Side-chain swaps in a minibinder against a folate pathway enzyme

The starting design is a three-helix minibinder of 69 residues, modelled with its first two helices lying against 2-amino-4-hydroxy-6-hydroxymethyldihydropteridine pyrophosphokinase, a bacterial enzyme of folate synthesis. All structures and effects here are computed, and none has been confirmed by experiment.

Target: MVWVLIGLGSNRGDSVAIVTEAMDRLASFAAGEIRRSALWRTSPVDCPPDSGDFVNAAAAFRPAAGLTPEALLAGLKALEREYGRAAATVRNAPRELDLDLLLFGDETRDAADFVLPHPRAVDRRFVLAPAAEVLPDAVWPGTGRRVRDLLAALDSDEVVARLGAPAERSGG

Starting design: QRLSESQIAVIALILFFIRRELRRGEASESEREFYRRVLEEFREQAEEDGTDDEELAELLSEVMRLLDQ

Co-folded model of the target and the binder:
């Protein structure tokens, strides 16, 4: 069974609402229900010092029939652009929404403009913690390890805090 | 073999997103190259499956033209 795993993040604007709405928007790419993690608050890593805390989450779904990793990535980029209308800054500025394609079944890509699975996710607690809530048993290609085991073995000083119940569908 | 209705809907959704981004001038040159590869996949998929969805074919052609601008 093929599962897609998406990482979501926001550190600008109403981040809880943005991430919640973005998870609803992912339904367009899914064949069936979307698994949604709780929201997580995290301290910024590799961001400008004045960035705020992130809200992070993960979503998992079976891809709509015929959807390829490349097509999905294009759709995710387009969705990000809807939330980030201001002209892009040159640096890692805060953004209303980041969407990362983490896994697409056991697919791999190693192209300059597309690396799959996401190359740095396995070292980041703010990615793996929500991911383990939705796809704990998925095997990360190239590692032979399940998401839950990658999280358990992660030796990181990152501080992450789970917020209340999993995100609910935002109003339409 | 023809594309299913659900496959057509997903392709159209992605094409609508790309078209909007291109019309707004919001795609970089590297993003335009990536989108071109995605559209080529859609075109090949439609040709192999023999799809007769005229609205999808028109949308695909329109987005290809925008990418060539």
């Amino acid at each position: 069974m093929v599962w897609v795993l998406i990482g979501l993040g926001s550190n600008r604007g109403d981040s809880v609402a943005i991430v919640t709405e973005a998870m609803d928007r992912l339904a367009s790419f899914a064949a069936g229900e979307i698994r949604r993690s709780a929201l997580w608050r995290t301290s910024p890593v590799d961001c400008p010092p004045d960035s705020g805390d992130f809200v992070n989450a993960a979503a998992a779904f079976r891809p709509a029939a015929g959807l390829t990793p490349e097509a999905l990535l294009a759709g995710l980029k387009a969705l990000e652009r809807e939330y980030g209308r201001a002209a892009a800054t040159v640096r890692n500025a805060p953004r209303e929404l980041d969407l990362d394609l983490l896994l697409f079944g056991d697919e791999t890509r190693d192209a300059a403009d597309f690396v799959l699975p996401h190359p740095r996710a396995v070292d980041r607690r703010f990615v793996l913690a929500p991911a383990a809530e939705v796809l704990p048993d998925a095997v990360w290609p190239g590692t032979g390890r399940r998401v839950r085991d990658l999280l358990a073995a992660l030796d990181s000083d990152e501080v992450v805090a789970r917020l209340g119940a999993p995100a609910e569908r935002s109003g339409g | 073999q023809r594309l299913s209705e659900s496959q057509i809907a997903v392709i159209a959704l992605i094409l609508f997103f790309i078209r909007r981004e291109l019309r707004r001038g919001e795609a970089s040159e590297s993003e335009r190259e990536f989108y071109r590869r995605v559209l080529e996949e859609f075109r090949e998929q439609a040709e192999e499956d023999g799809t007769d969805d005229e609205e999808l074919a028109e949308l695909l052609s329109e987005v290809m033209r925008l990418l060539d601008q």

From helix 1, the binder's Gln7, Val10, Leu13, Ile14 and Phe17 rest against the target's Ala65, Ala64, Ser28, Ala71 and Ala78, respectively. From helix 2, Phe34, Tyr35, Val38 and Phe42 cover a helical stretch of the target that includes Glu70, Ala71 and Ala74. Salt bridges join the binder's Arg20 to the target's Glu82, Glu21 and Glu31 to its Arg81, and Arg37 to its Asp113. Each mutant changes the binder and is compared with the best design so far.

What happens on swapping glutamine 7 to glutamate in helix 1?

Result: Computed binding goes down sharply. Gln7 lies against the target's Ala65, and with glutamate the binder has no reliable placement. The side chains are similar in shape, so the negative charge is the likely problem.

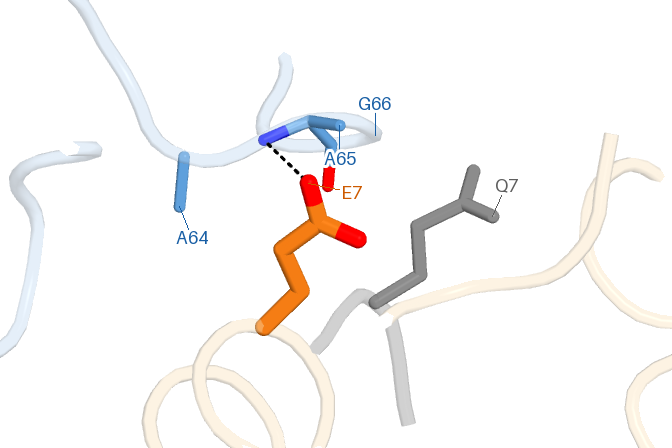
Glutamine 7 to glutamate near the target's Ala64, Ala65 and Gly66, with the old side chain gray, the new one orange and target residues blue. These views use one predicted model apiece and draw its polar contacts as dashes; a bond that most other predictions lack is treated as absent in the text.

How does the binder fare with phenylalanine 34 to isoleucine and tyrosine 35 to aspartate, both in helix 2?

Result: The mutant underperforms badly in silico. Phe34 contacts the target's Glu70, Leu73, Ala74 and Phe114, while Tyr35 covers Ala74. With both rings gone and a charge added, no dependable complex emerges, and this mutant alone cannot show which swap is responsible.

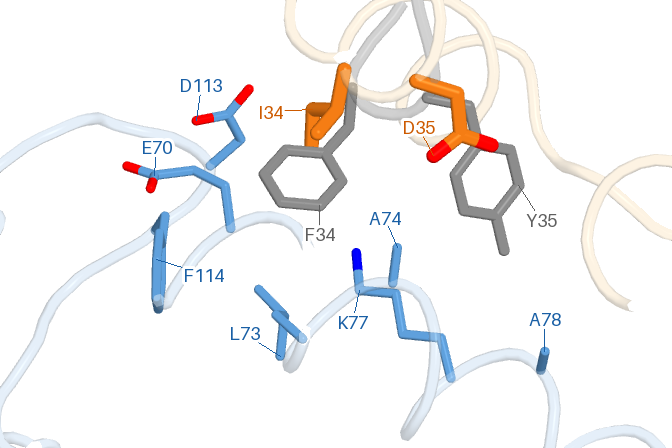
Phenylalanine 34 to isoleucine and tyrosine 35 to aspartate, overlaid on the earlier pose near the target's Glu70, Leu73, Ala74 and Phe114.

What does glutamate 55 to proline do in helix 3?

Result: It brings a large predicted loss. Glu55 has no lasting contact with the target, so contacts do not explain why the docking becomes uncertain. Proline lacks a backbone amide hydrogen and may disturb the helix that supports the binding face.

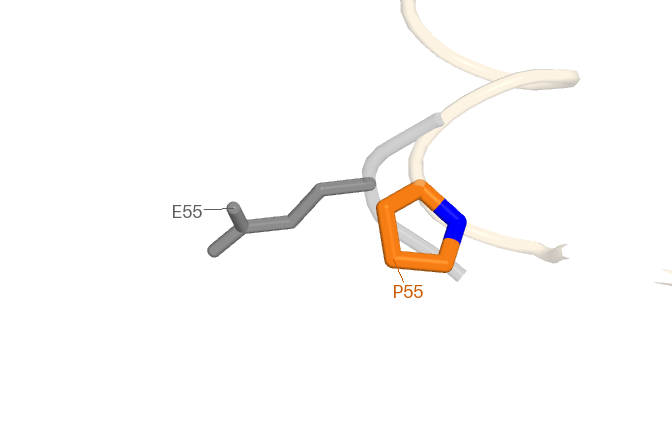
Glutamate 55 to proline, with no target residue close enough to show.

What about glutamate 54 to glutamine, in the same helix?

Result: This swap is predicted to boost binding, and the mutant becomes the best design so far. Neither side chain holds a contact with the target, leaving the gain without a direct explanation. Removing a charge from this acidic stretch of the binder may steady its fold.

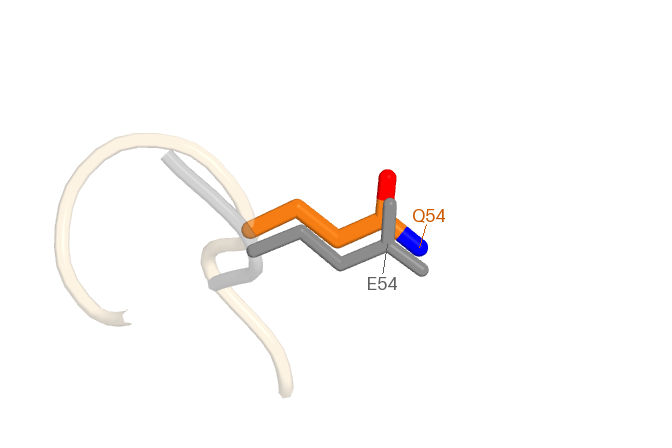
Glutamate 54 to glutamine, with no target residue in range.

How does glutamine 45 to arginine play out in helix 2?

Result: The swap is predicted to be very damaging. In the best design so far, Gln45 hydrogen-bonds to the backbone of the target's Gly66, whereas the longer, charged arginine finds no stable partner. The binder's Ile14 also loses the target's Phe29, and its Glu26 loses a salt bridge to Arg85. The glutamine probably helps hold the binder in register.

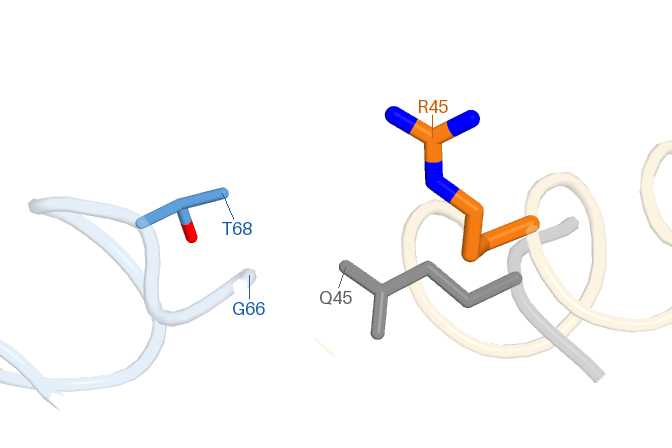
Glutamine 45 to arginine beside the target's Gly66 and Thr68.

What follows from leucine 13 to arginine in helix 1, together with glutamate 31 to aspartate in helix 2?

Result: Computed binding goes down. Leu13 only grazes the target's Ser28 and Phe29, while Arg13 settles against Ser28. Asp31 keeps the salt bridge to the target's Arg81 and adds one to Lys77. These contacts do not account for the decline, and neither swap can be singled out.

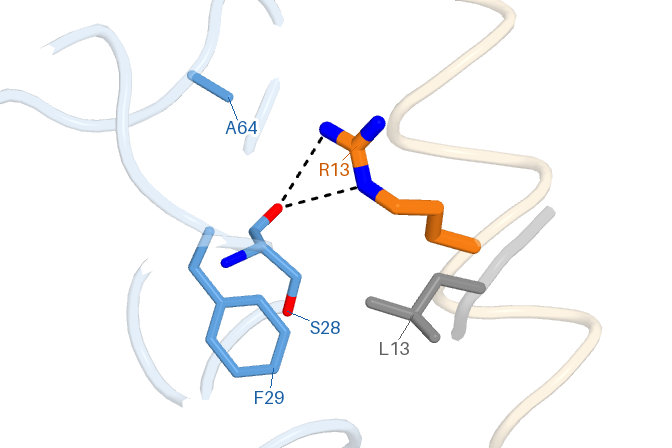
Leucine 13 to arginine near the target's Ser28, Phe29 and Ala64.

What is the effect of serine 28 to threonine, in the binder's loop between helices 1 and 2?

Result: It is predicted to be tolerated, with essentially no change, and is not carried forward. Neither small hydroxyl side chain engages the target. The binder's Gln7 loses a hydrogen bond to the backbone of the target's Ala65, apparently at little cost.

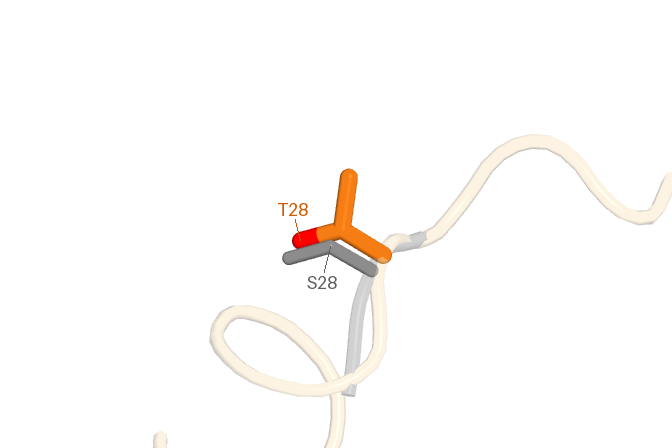
Binder serine 28 to threonine, with no target residue near enough to draw.

How does the design respond to glutamate 31 to serine?

Result: The mutant is predicted to diminish binding greatly. Glu31 forms a salt bridge with the target's Arg81, and with short, neutral serine the binder cannot be placed with confidence. Aspartate preserved that bridge, which suggests that the negative charge matters here.

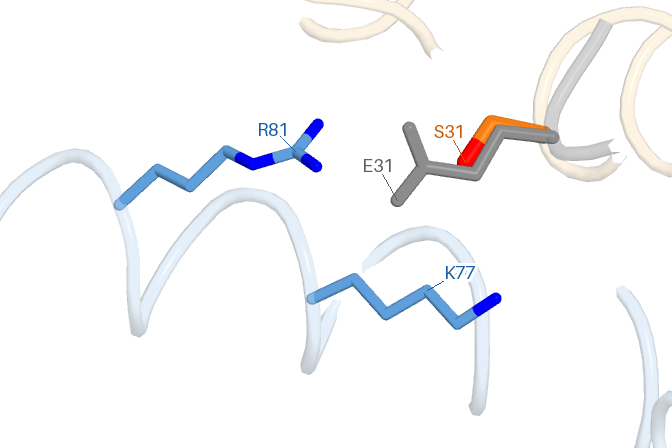
Glutamate 31 to serine, overlaid on the earlier pose beside the target's Lys77 and Arg81.

What comes of valine 38 to serine, midway along helix 2?

Result: The predicted loss is large. Val38 nestles against the target's Glu70 and Ala71, and the mutant has no trustworthy docked arrangement. A smaller, polar side chain probably leaves this greasy contact unfilled.

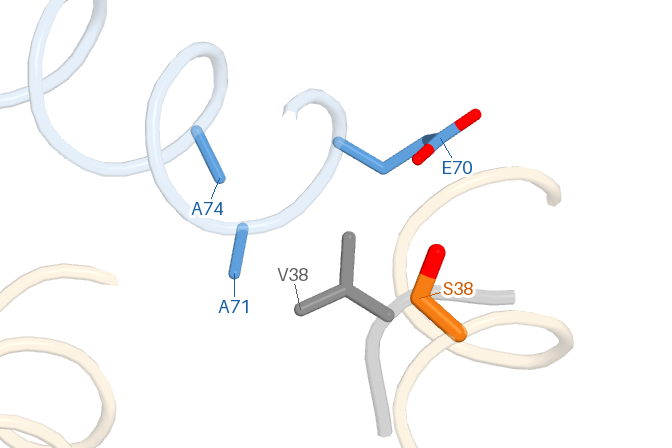
Valine 38 to serine, overlaid on the earlier pose near the target's Glu70, Ala71 and Ala74.

What does phenylalanine 34 to tryptophan do?

Result: Computed binding falls steeply. Phe34 sits among the target's Glu70, Leu73, Ala74 and Phe114, and with tryptophan the complex is no longer well defined. The double ring may be too bulky for that space.

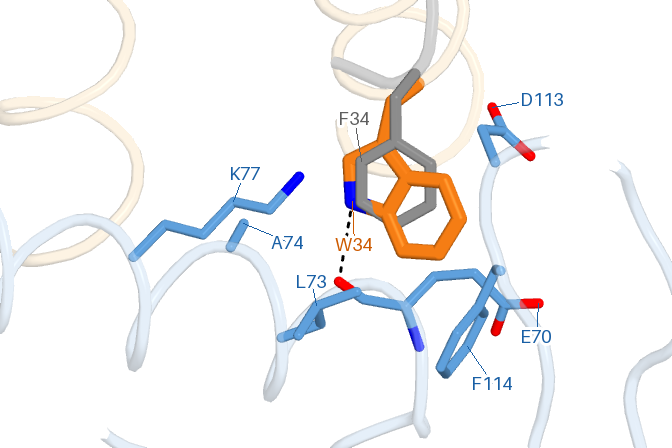
Phenylalanine 34 to tryptophan among the target's Glu70, Leu73, Ala74 and Phe114.

And phenylalanine 34 to isoleucine by itself?

Result: The mutant outperforms the best design so far in silico and replaces it, keeping Gln54. Ile34 stays against the target's Glu70 and reaches Asp113 as the binder shifts. Binder Val10 gains the target's Ser28 and Phe29, and Leu13 gains Ala78. Meanwhile, binder Gln7 and Ile14 lose their packing with Ala65 and Phe29, and Arg20 its salt bridge to Glu82.

A more compact hydrophobic side chain may let the helices seat better. This also points to aspartate 35 as the trouble in the earlier pair, although that mutant lacked Gln54.

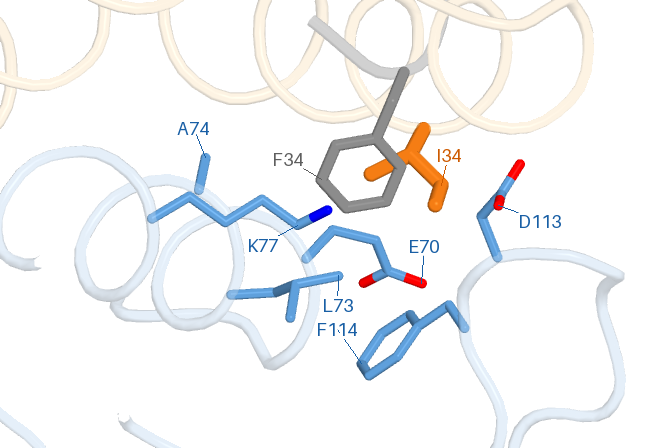
Phenylalanine 34 to isoleucine near the target's Glu70, Leu73 and Asp113.

What happens with serine 30 to phenylalanine plus valine 38 to tryptophan?

Result: The pair is predicted to be highly damaging. Ser30 touches and hydrogen-bonds to the target's Asp113, and Val38 fits against Glu70 and Ala71. With two large rings in their place, no convincing complex forms. Crowding at either site or the missing hydrogen bond could be the cause.

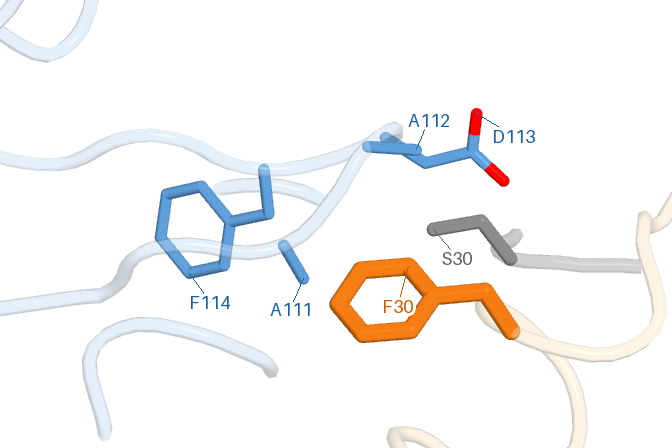
Serine 30 to phenylalanine by the target's Ala112, Asp113 and Phe114.

How does phenylalanine 17 to leucine fare in helix 1?

Result: It underperforms in silico. Phe17 lies over the target's Lys77 and Ala78, but Leu17 meets Glu82 instead and the binder moves. Binder Val10 trades the target's Ser28 and Phe29 for Ala64, Leu13 trades Ala78 for Phe29, and Gln7 regains Ala65. The broad ring seems to cover this part of the target helix better than leucine can.

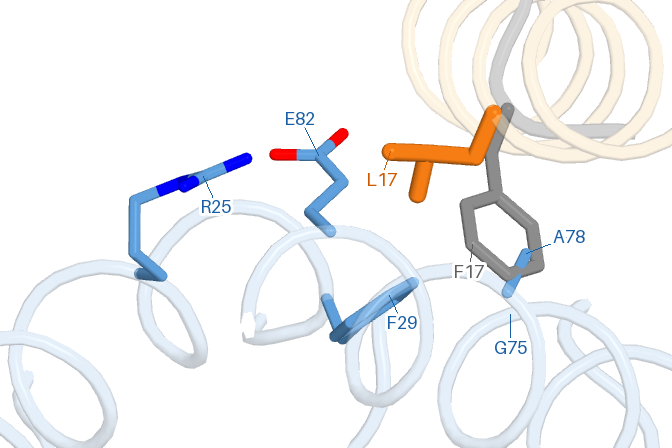
Phenylalanine 17 to leucine near the target's Gly75, Ala78 and Glu82, with the old binder overlaid on the new pose.

What is the effect of serine 30 to valine, at the start of helix 2?

Result: Computed binding drops a long way. Valine cannot make the hydrogen bond that Ser30 offers the target's Asp113, and the binder's position becomes uncertain. Both hydrophobic replacements tried here accompany large losses, suggesting that a small polar residue suits this spot.

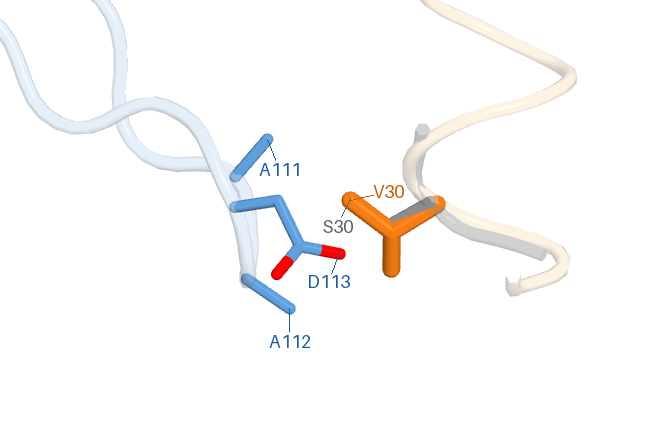
Serine 30 to valine, overlaid on the earlier pose by the target's Ala111, Ala112 and Asp113.

What do glutamate 21 to threonine in helix 1 and glutamate 33 to arginine in helix 2 do together?

Result: They give a predicted gain, and both join Ile34 and Gln54 in the best design so far. Neither glutamate has a persistent target contact by this stage. Thr21 just brushes the target's Arg81, while Arg33 forms a salt bridge with Asp113.

The binder shifts again: Phe17 gains the target's Gly75, Val10 moves from Ser28 and Phe29 to Ala64, and Gln7 rests on Ala65 in place of hydrogen-bonding to its backbone. The new charge pair is a plausible contributor, but neither swap is tested alone.

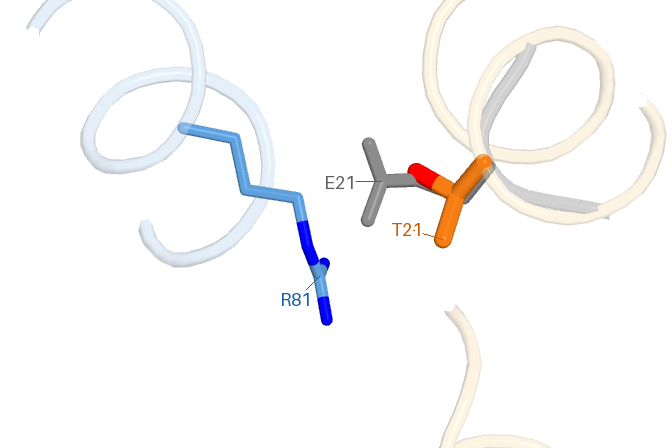
Glutamate 21 to threonine beside the target's Arg81, with the old binder overlaid on the new pose.

How does valine 10 to isoleucine work out in helix 1?

Result: The swap is predicted to diminish binding substantially. Ile10 keeps valine's contact with the target's Ala64 and adds Phe29, and binder Leu13 picks up Ser28, but Ile34 comes away from Glu70. The extra carbon may tilt the binder at the expense of helix 2, though the contacts hardly explain so large a drop.

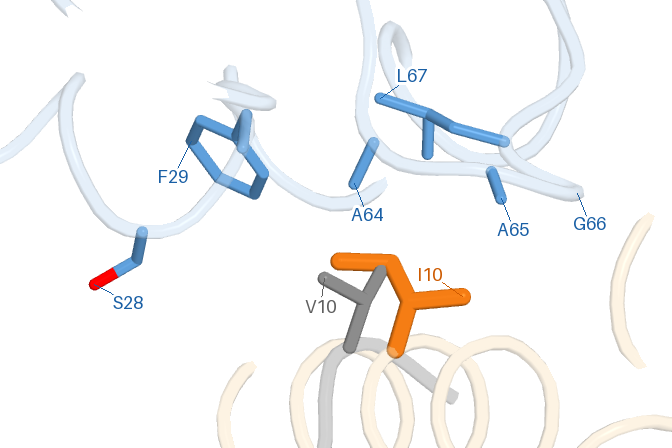
Valine 10 to isoleucine among the target's Ser28, Phe29 and Ala64.

What does glutamine 7 to glutamate do in the present background?

Result: Again there is a large predicted loss. Glu7 still lies against the target's Ala65, but binder Glu26 loses its packing with Arg81, and Arg37 its salt bridge to Asp113. These distant changes have no obvious local cause. Both attempts suggest that a negative charge is poorly suited to this target loop.

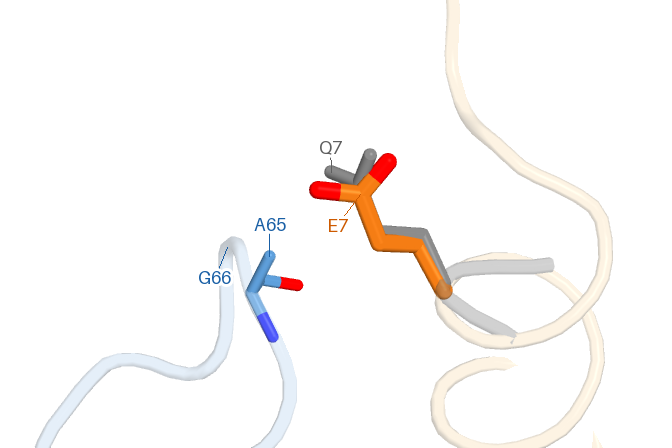
Glutamine 7 to glutamate next to the target's Ala65 and Gly66.

The best design overall carries glutamate 21 to threonine, glutamate 33 to arginine, phenylalanine 34 to isoleucine and glutamate 54 to glutamine. It far outperforms the starting design in silico, with a confidently modelled interface.

Final design: QRLSESQIAVIALILFFIRRTLRRGEASESERRIYRRVLEEFREQAEEDGTDDQELAELLSEVMRLLDQ

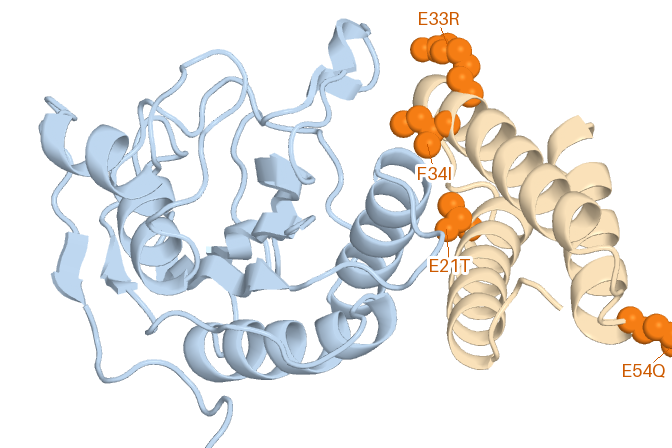
The final complex, with the target pale blue, the binder pale orange and the side chains that differ from the start as orange spheres.

The predictions favor closely fitted hydrophobic side chains over the target's alanine-rich helix. The binder's Phe17 covers Gly75 and Ala78, Ile18 and Tyr35 cover Ala74, and Ile14, Val38 and Phe42 gather on Ala71. Position 17 prefers phenylalanine to leucine, whereas 34 prefers isoleucine to either ring tried. Along the target's loop from Ala64 to Thr68, they favor valine at binder position 10 and neutral glutamines at 7 and 45.

Around that core, the predictions favor complementary charges: binder Glu26 and Glu31 for the target's Arg81, Arg20 for Glu82, and Arg33 and Arg37 for Asp113. Position 30 does best with serine and, away from the interface, 54 with glutamine. They argue against an acid at 7 and probably 35, extra bulk at 10, hydrophobic residues at 30, serine at 31 or 38, arginine at 45, and proline at 55 in the supporting helix.